Q: The target is the addiction module toxin RelE from Enterobacterales: MSDTFKATLKFKALAKKEWDSLNPSIREKFAKVLKKRAASYEALTMPANRLSLQHNCYKIKLRNDGFRLAYTVTSDDAGNVRVTVTVVAVDRRDEIYEDLNRRLAGK

The starting minibinder is: DDDDDVYFITFYTFYPETDDENAYYVLEKYKKKTKSGKLINRAKLYYYDGNDKEYFLGKKEWEVQ

The predicted pose of the binder on its target:
């Protein structure tokens, strides 16, 4: 039996609206990164991508496109082998910060 | 109401016991609505070799009960 890791991706309502308004090519780029990070708890929670220790919040940057995506990770077990990844914001780099703290506090 | 908040994709990653310790499989599962309005499950299987090269191995679809 191989070890398994389960990651369930979900979107907050505001983040889903932002996601749906993205150019399809930008959306595909984010989707590829999310899939790759979802392979392990370690990939999801790399310190280099962290925005908040308190909220366990991390970022994806599309450096050439000027967009960022923020997500939180919630573990469903003590071993961190079943997690929920919640996308909380998707926006242009300069705009994503304005509501992020409020969205994280209302989790 | 939760469906708007929950565009769900589940990733199952498993690491087979092989000589290439960096290789792994990902099963991506989600629901979608067909053109006729039927709700189906879709699962896609991927293999990643030790160099992070992605290989699409196939997909399966079945109706939601």
């Amino acid at each position: 039996m191989s070890d398994t890791f389960k990651a369930t991706l979900k979107f907050k309502a505001l983040a889903k609206k932002e996601w749906d308004s993205l150019n399809p090519s930008i959306r595909e780029k984010f989707a590829k990164v999310l899939k790759k990070r979802a392979a392990s708890y370690e990939a999801l929670t790399m310190p280099a991508n962290r925005l908040s220790l308190q909220h366990n919040c991390y970022k994806i940057k599309l450096r050439n496109d000027g967009f960022r995506l923020a997500y939180t990770v919630t573990s469903d077990d003590a071993g961190n082998v079943r997690v929920t990844v919640t996308v909380v914001a998707v926006d242009r780099r300069d705009e994503i910060y304005e509501d992020l703290n409020r969205r994280l506090a209302g989790k | 109401d939760d469906d708007d908040d929950v565009y769900f994709i589940t990733f199952y990653t498993f690491y087979p016991e092989t000589d290439d310790e960096n290789a792994y499989y990902v099963l991506e599962k989600y629901k979608k609505k067909t053109k006729s309005g039927k709700l189906i499950n879709r699962a896609k299987l991927y293999y990643y070799d030790g160099n992070d090269k992605e290989y699409f191995l196939g997909k399966k679809e079945w109706e939601v009960q």

A: All structures and effects on binding here are computed predictions, not measurements.

Q: What does changing binder Thr13 to Trp do?

A: Thr13, in the first strand, has no assignable contacts, since the model cannot place the starting design reliably. The substitution is predicted to be damaging. The mutant's placement is also uncertain, so contacts offer no explanation.

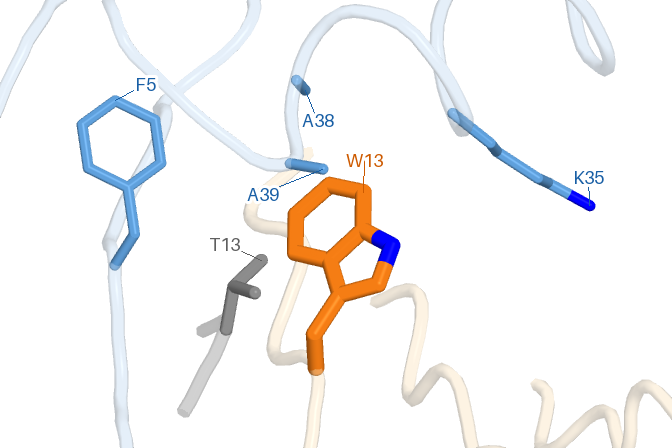
Thr13 to Trp, with the old side chain gray, the new one orange, and target Phe5, Lys35, Ala38 and Ala39 blue. Each close-up shows one of several predicted models, with close polar atoms joined by dashes; the discussion ignores those that don't recur across predictions.

Q: What about binder Phe11 to Glu with Glu28 to Trp?

A: These residues, in the first and second strands, also lack defined partners. The mutant is less likely to bind, by the model, and has no dependable position to suggest why.

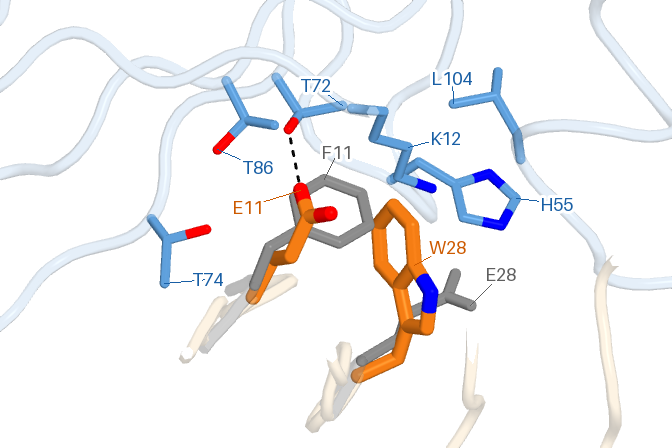
Phe11 to Glu and Glu28 to Trp, with the old binder overlaid on the new pose near target Lys12, His55 and Thr72.

Q: And binder Phe8 to Glu with Glu54 to Trp?

A: Neither Phe8, in a loop, nor Glu54, in the fourth strand, has reliable contacts. The pair is predicted to be advantageous, and this mutant becomes the working design, the base for further substitutions. Glu8 now rests against target Thr8 and Lys10, and Trp54 against target Lys32, Lys35 and Lys36. An acid plausibly suits the positive surroundings, and an indole can cover the hydrocarbon stems of lysines, but this mutant cannot separate their effects.

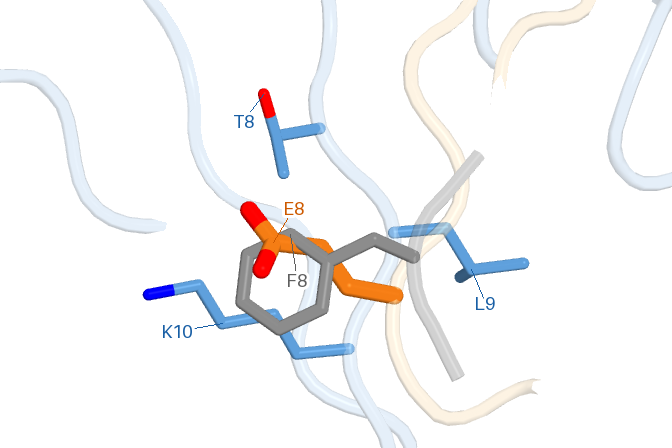
Phe8 to Glu beside target Thr8, Leu9 and Lys10.

Q: How does binder Thr13 to Trp fare in this background?

A: Thr13 makes a backbone hydrogen bond with target Phe5 and touches target Ala39. Trp is predicted to be severely damaging. The binder loses its defined placement, perhaps because the ring crowds the paired strands.

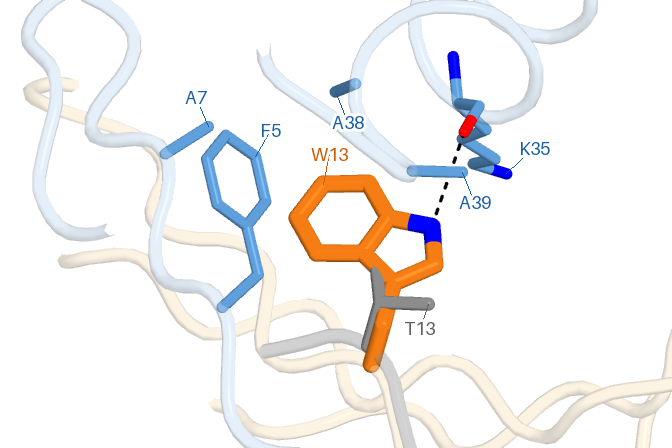
Thr13 to Trp near target Phe5, Ala38 and Ala39.

Q: What about binder Tyr7 to Asp?

A: Tyr7, in a loop, lies against target Lys16. The mutant is more likely to bind, by the model, and becomes the working design. Asp7 keeps that contact and adds a salt bridge to the same lysine, the probable source of the gain.

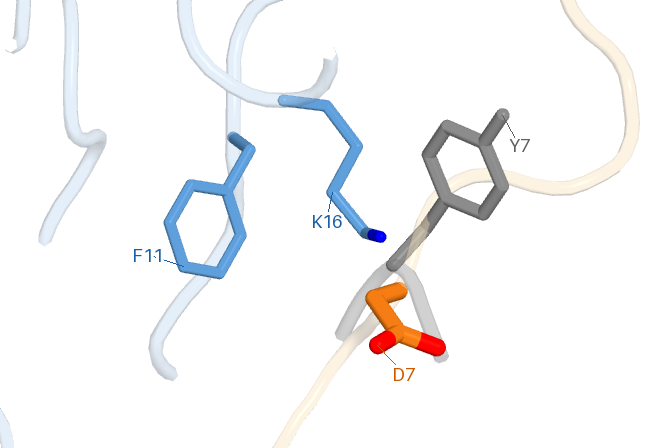
Tyr7 to Asp beside target Phe11 and Lys16.

Q: And binder Thr10 to Ser?

A: Thr10, in the first strand, leans on target Lys6. Ser is predicted to be damaging. It only grazes target Lys6, Ala7 and Thr8, although binder Tyr12 gains a hydrogen bond to that lysine. Threonine's methyl group may help both packing and strand shape.

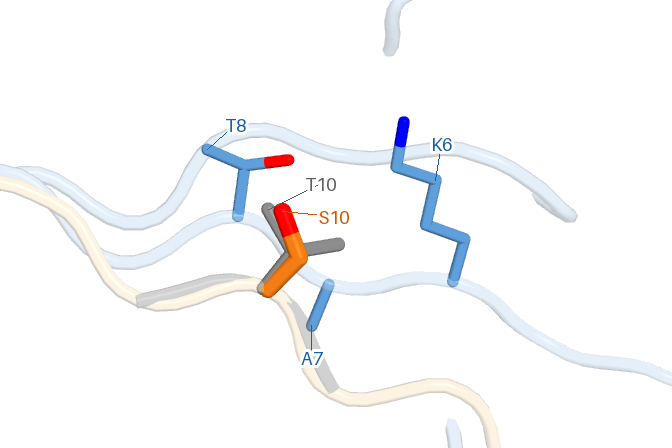
Thr10 to Ser opposite target Lys6, Ala7 and Thr8.

Q: What follows from binder Thr13 to Ile with Tyr48 to Gln?

A: Thr13 meets target Phe5 and Ala39, while Tyr48, in the third strand, brushes target Lys36. The model makes this mutant less likely to bind. Ile13 keeps the backbone bond and contacts target Phe5, Ala38 and Ala39, while Gln48 has no lasting partner. Binder Glu8 and Glu28 gain salt bridges to target Lys10 and Lys35, respectively. These gains leave the decline unexplained, and neither substitution can be singled out.

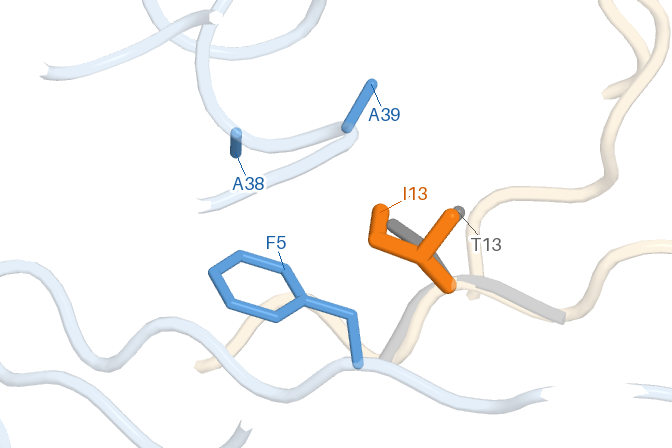
Thr13 to Ile among target Phe5, Ala38 and Ala39.

Q: What about reverting binder Glu8 to Phe?

A: Glu8 sits against target Thr8 and Lys10. The reversal is predicted to be very damaging. Phe touches the same pair, and binder Tyr15 and Glu17 gain contacts with target Asp3 and Ser2. With binder Trp54 unchanged, glutamate appears to matter in its own right, probably through its charge.

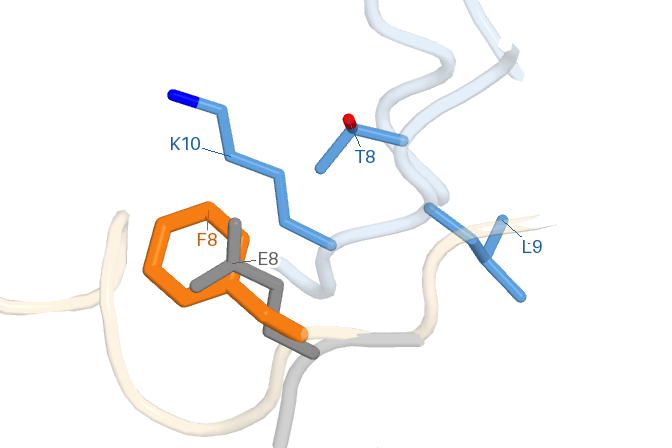
Glu8 to Phe beside target Thr8, Leu9 and Lys10.

Q: And binder Thr10 to Phe with Thr13 to Phe?

A: Thr10 contacts target Lys6, and Thr13 target Phe5 and Ala39. This mutant is far less likely to bind, by the model. Phe10 meets target Thr8 instead, while Phe13 retains the backbone bond and touches target Phe5, Ala38 and Ala39. The salt bridges to target Lys10 and Lys35 appear here too, so added contacts need not mean a better design. The rings may be too bulky, though their effects are not separated.

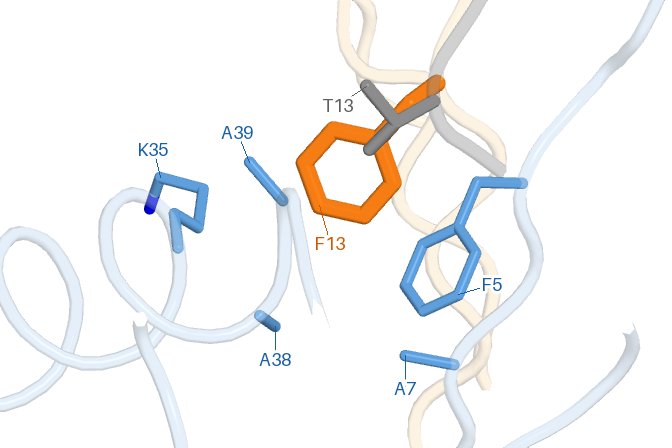
Thr13 to Phe near target Phe5, Ala38 and Ala39.

Q: What about binder Thr10 to Trp with Thr13 to His?

A: Replacing the same threonines, next to target Lys6, Phe5 and Ala39, is predicted to be heavily damaging. No reliable arrangement remains, possibly because one or both rings disturb strand pairing.

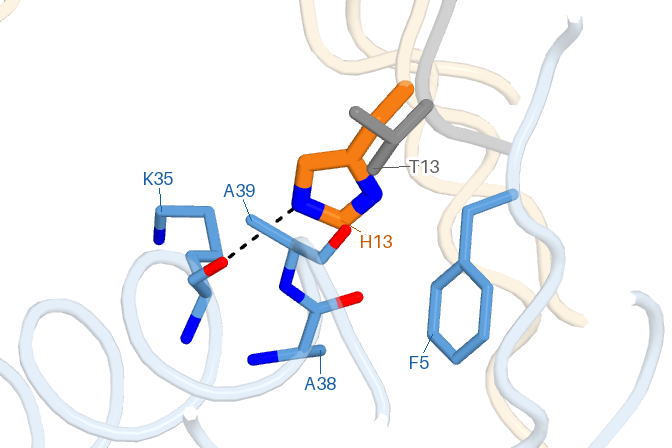
Thr13 to His near target Phe5, Ala38 and Ala39.

Q: How does binder Phe11 to Ile fare?

A: Phe11 pairs with the backbone of target Ala7 and nestles among target Leu9, Lys35 and Ala38. Ile is predicted to be damaging. It keeps the pairing and touches target Ala7 and Ala38, and binder Thr13 gains a hydrogen bond to the latter's backbone. Its shorter reach misses target Leu9 and Lys35, which likely explains the cost.

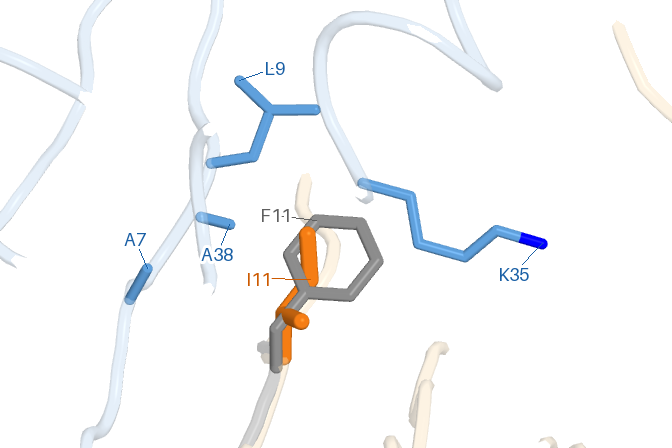
Phe11 to Ile among target Ala7, Leu9, Lys35 and Ala38.

Q: And binder Tyr12 to Trp?

A: Tyr12, in the first strand, lies along target Lys6. By the model, the mutant is less likely to bind. Trp keeps that contact and binder Tyr15 gains one with target Asp3, so the cause is unclear.

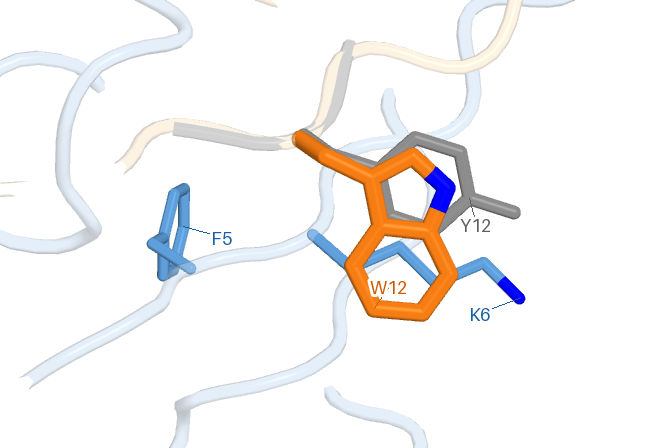
Tyr12 to Trp beside target Phe5 and Lys6.

Q: What does binder Thr13 to Phe do alone?

A: Thr13 adjoins target Phe5 and Ala39. The substitution is predicted to be strongly damaging, and the binder's placement becomes uncertain. As with Trp, a large ring seems to fit poorly.

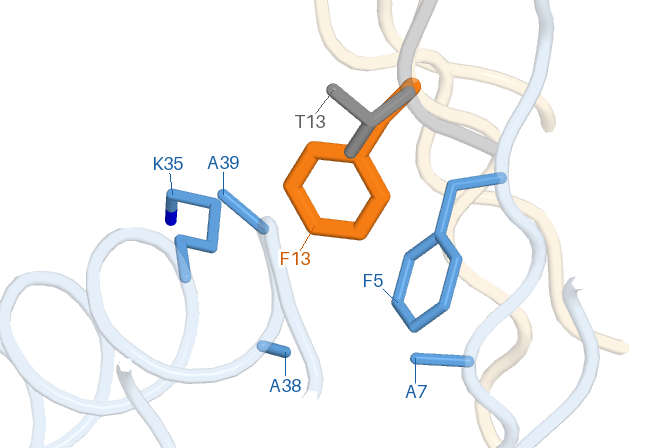
Thr13 to Phe with target Phe5, Ala7 and Ala39.

Q: What about binder Asp7 to Phe?

A: Asp7 forms the salt bridge with target Lys16. Phe is predicted to be damaging. It touches target Phe11 and Lys16, but nonpolar contact apparently cannot replace the charge pair.

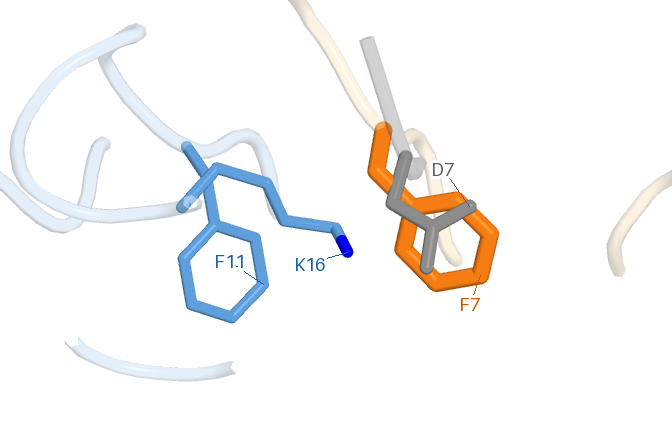
Asp7 to Phe beside target Phe11 and Lys16.

Q: And binder Glu8 to Asn?

A: Glu8 contacts target Thr8 and Lys10. The mutant is much less likely to bind, by the model, and has no settled position. Asn is polar but shorter and neutral, suggesting that charge, reach or both matter.

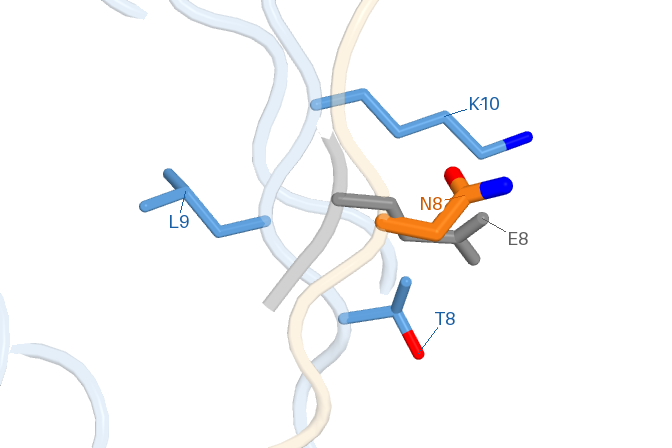
Glu8 to Asn near target Thr8, Leu9 and Lys10.

Q: What happens with binder Glu28 to Asp?

A: Glu28 only skims target Lys35. Asp is predicted to be damaging. It skims the same lysine, and binder Trp54 picks up contact with target Lys32; neither accounts for the result.

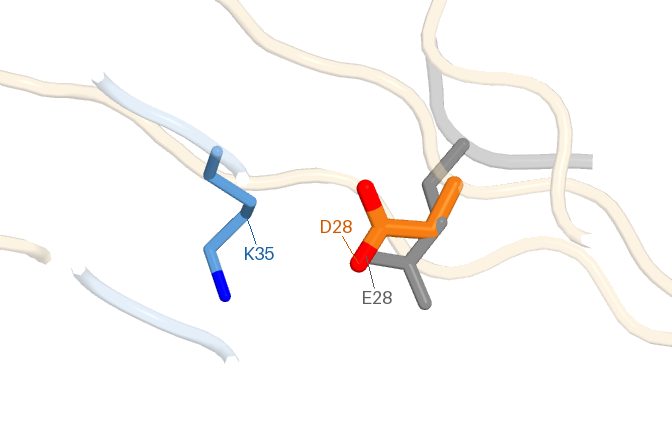
Glu28 to Asp near target Lys35.

Q: And binder Ile9 to Ala?

A: Ile9, in the first strand, both rests on target Leu9 and hydrogen-bonds to it backbone to backbone. Ala is predicted to be highly damaging. The model can no longer place the binder reliably, perhaps because the branched side chain supplies hydrophobic contact and favors a strand.

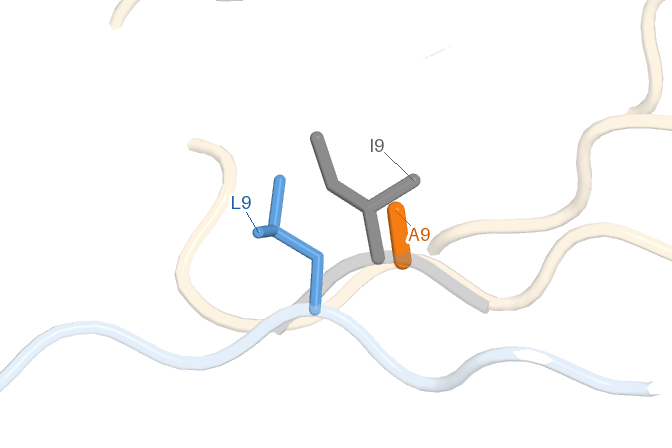
Ile9 to Ala opposite target Leu9.

Q: What about binder Asp3 to His?

A: Asp3, in the N-terminal loop, has no consistent target contact. His is predicted to be highly advantageous and joins the working design. Its backbone hydrogen-bonds to target Trp19 and Glu28, and it lies against target Arg27, Glu28 and Ala31, with a further hydrogen bond to that glutamate. Binder Asp1 now touches target Pro24 and forms a salt bridge with target Arg27, though it also nears the like charge of target Glu28. Replacing an acid with a hydrogen bond donor probably lets the loop settle against this helix.

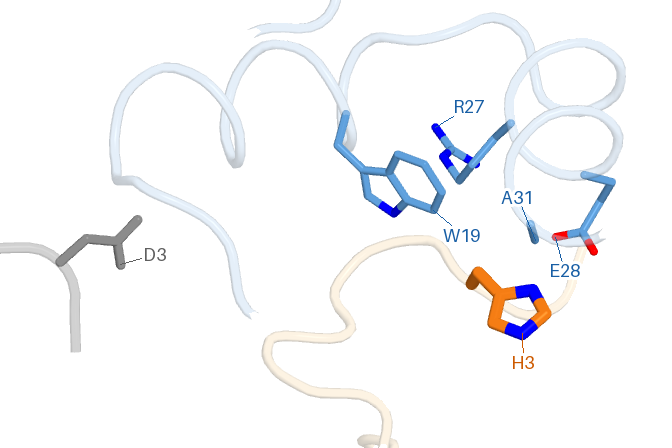
Asp3 to His, with the old binder overlaid on the new pose by target Trp19, Arg27, Glu28 and Ala31.

Q: And binder Phe11 to Tyr?

A: Phe11 still pairs with target Ala7 and sits among target Leu9, Lys35 and Ala38. The mutant is far less likely to bind, by the model. Its placement is uncertain, possibly because this largely nonpolar site offers the hydroxyl neither room nor a partner.

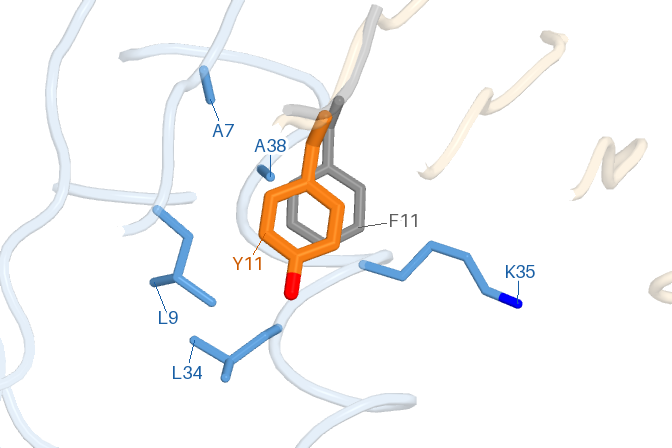
Phe11 to Tyr, overlaid on the earlier pose among target Leu9, Leu34, Lys35 and Ala38.

Q: Which design comes out best overall?

A: The one carrying Asp3 to His, Tyr7 to Asp, Phe8 to Glu and Glu54 to Trp. It has a confidently modelled interface and is predicted to be far more likely to bind than the start: DDHDDVDEITFYTFYPETDDENAYYVLEKYKKKTKSGKLINRAKLYYYDGNDKWYFLGKKEWEVQ

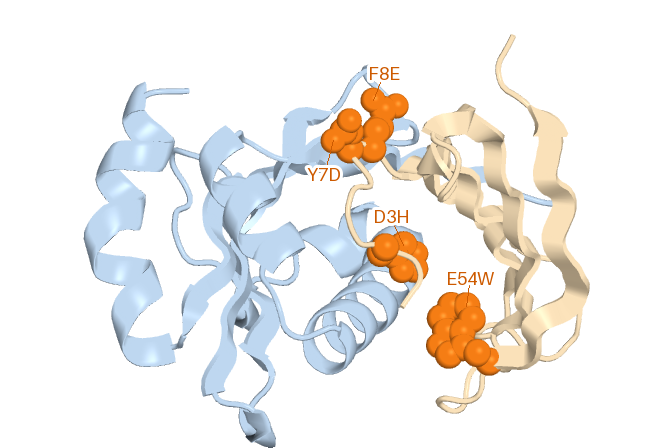
The final complex, with the target pale blue, the binder pale orange and the substituted side chains as orange spheres.

Q: What does this target want from a binder?

A: The predictions favor a strand that pairs binder Ile9, Phe11, Thr13 and Tyr15 with the backbone of target Leu9, Ala7, Phe5 and Asp3. Along it they prefer a branched hydrophobic residue at 9, a plain phenyl ring at 11, Tyr at 12 and compact threonines at 10 and 13.

Around that strand, they favor binder Asp7 and Glu8 near target Lys16 and Lys10, and binder His3 hydrogen-bonding to target Glu28. Binder Trp54 covers target Lys35 and Lys36, though its separate value is untested, and binder Asp52 forms a salt bridge with the latter.

They argue against rings at binder position 13, trimming 9, 10 or 28, replacing the phenyl at 11 with Ile or Tyr, and removing the acids at 7 and 8.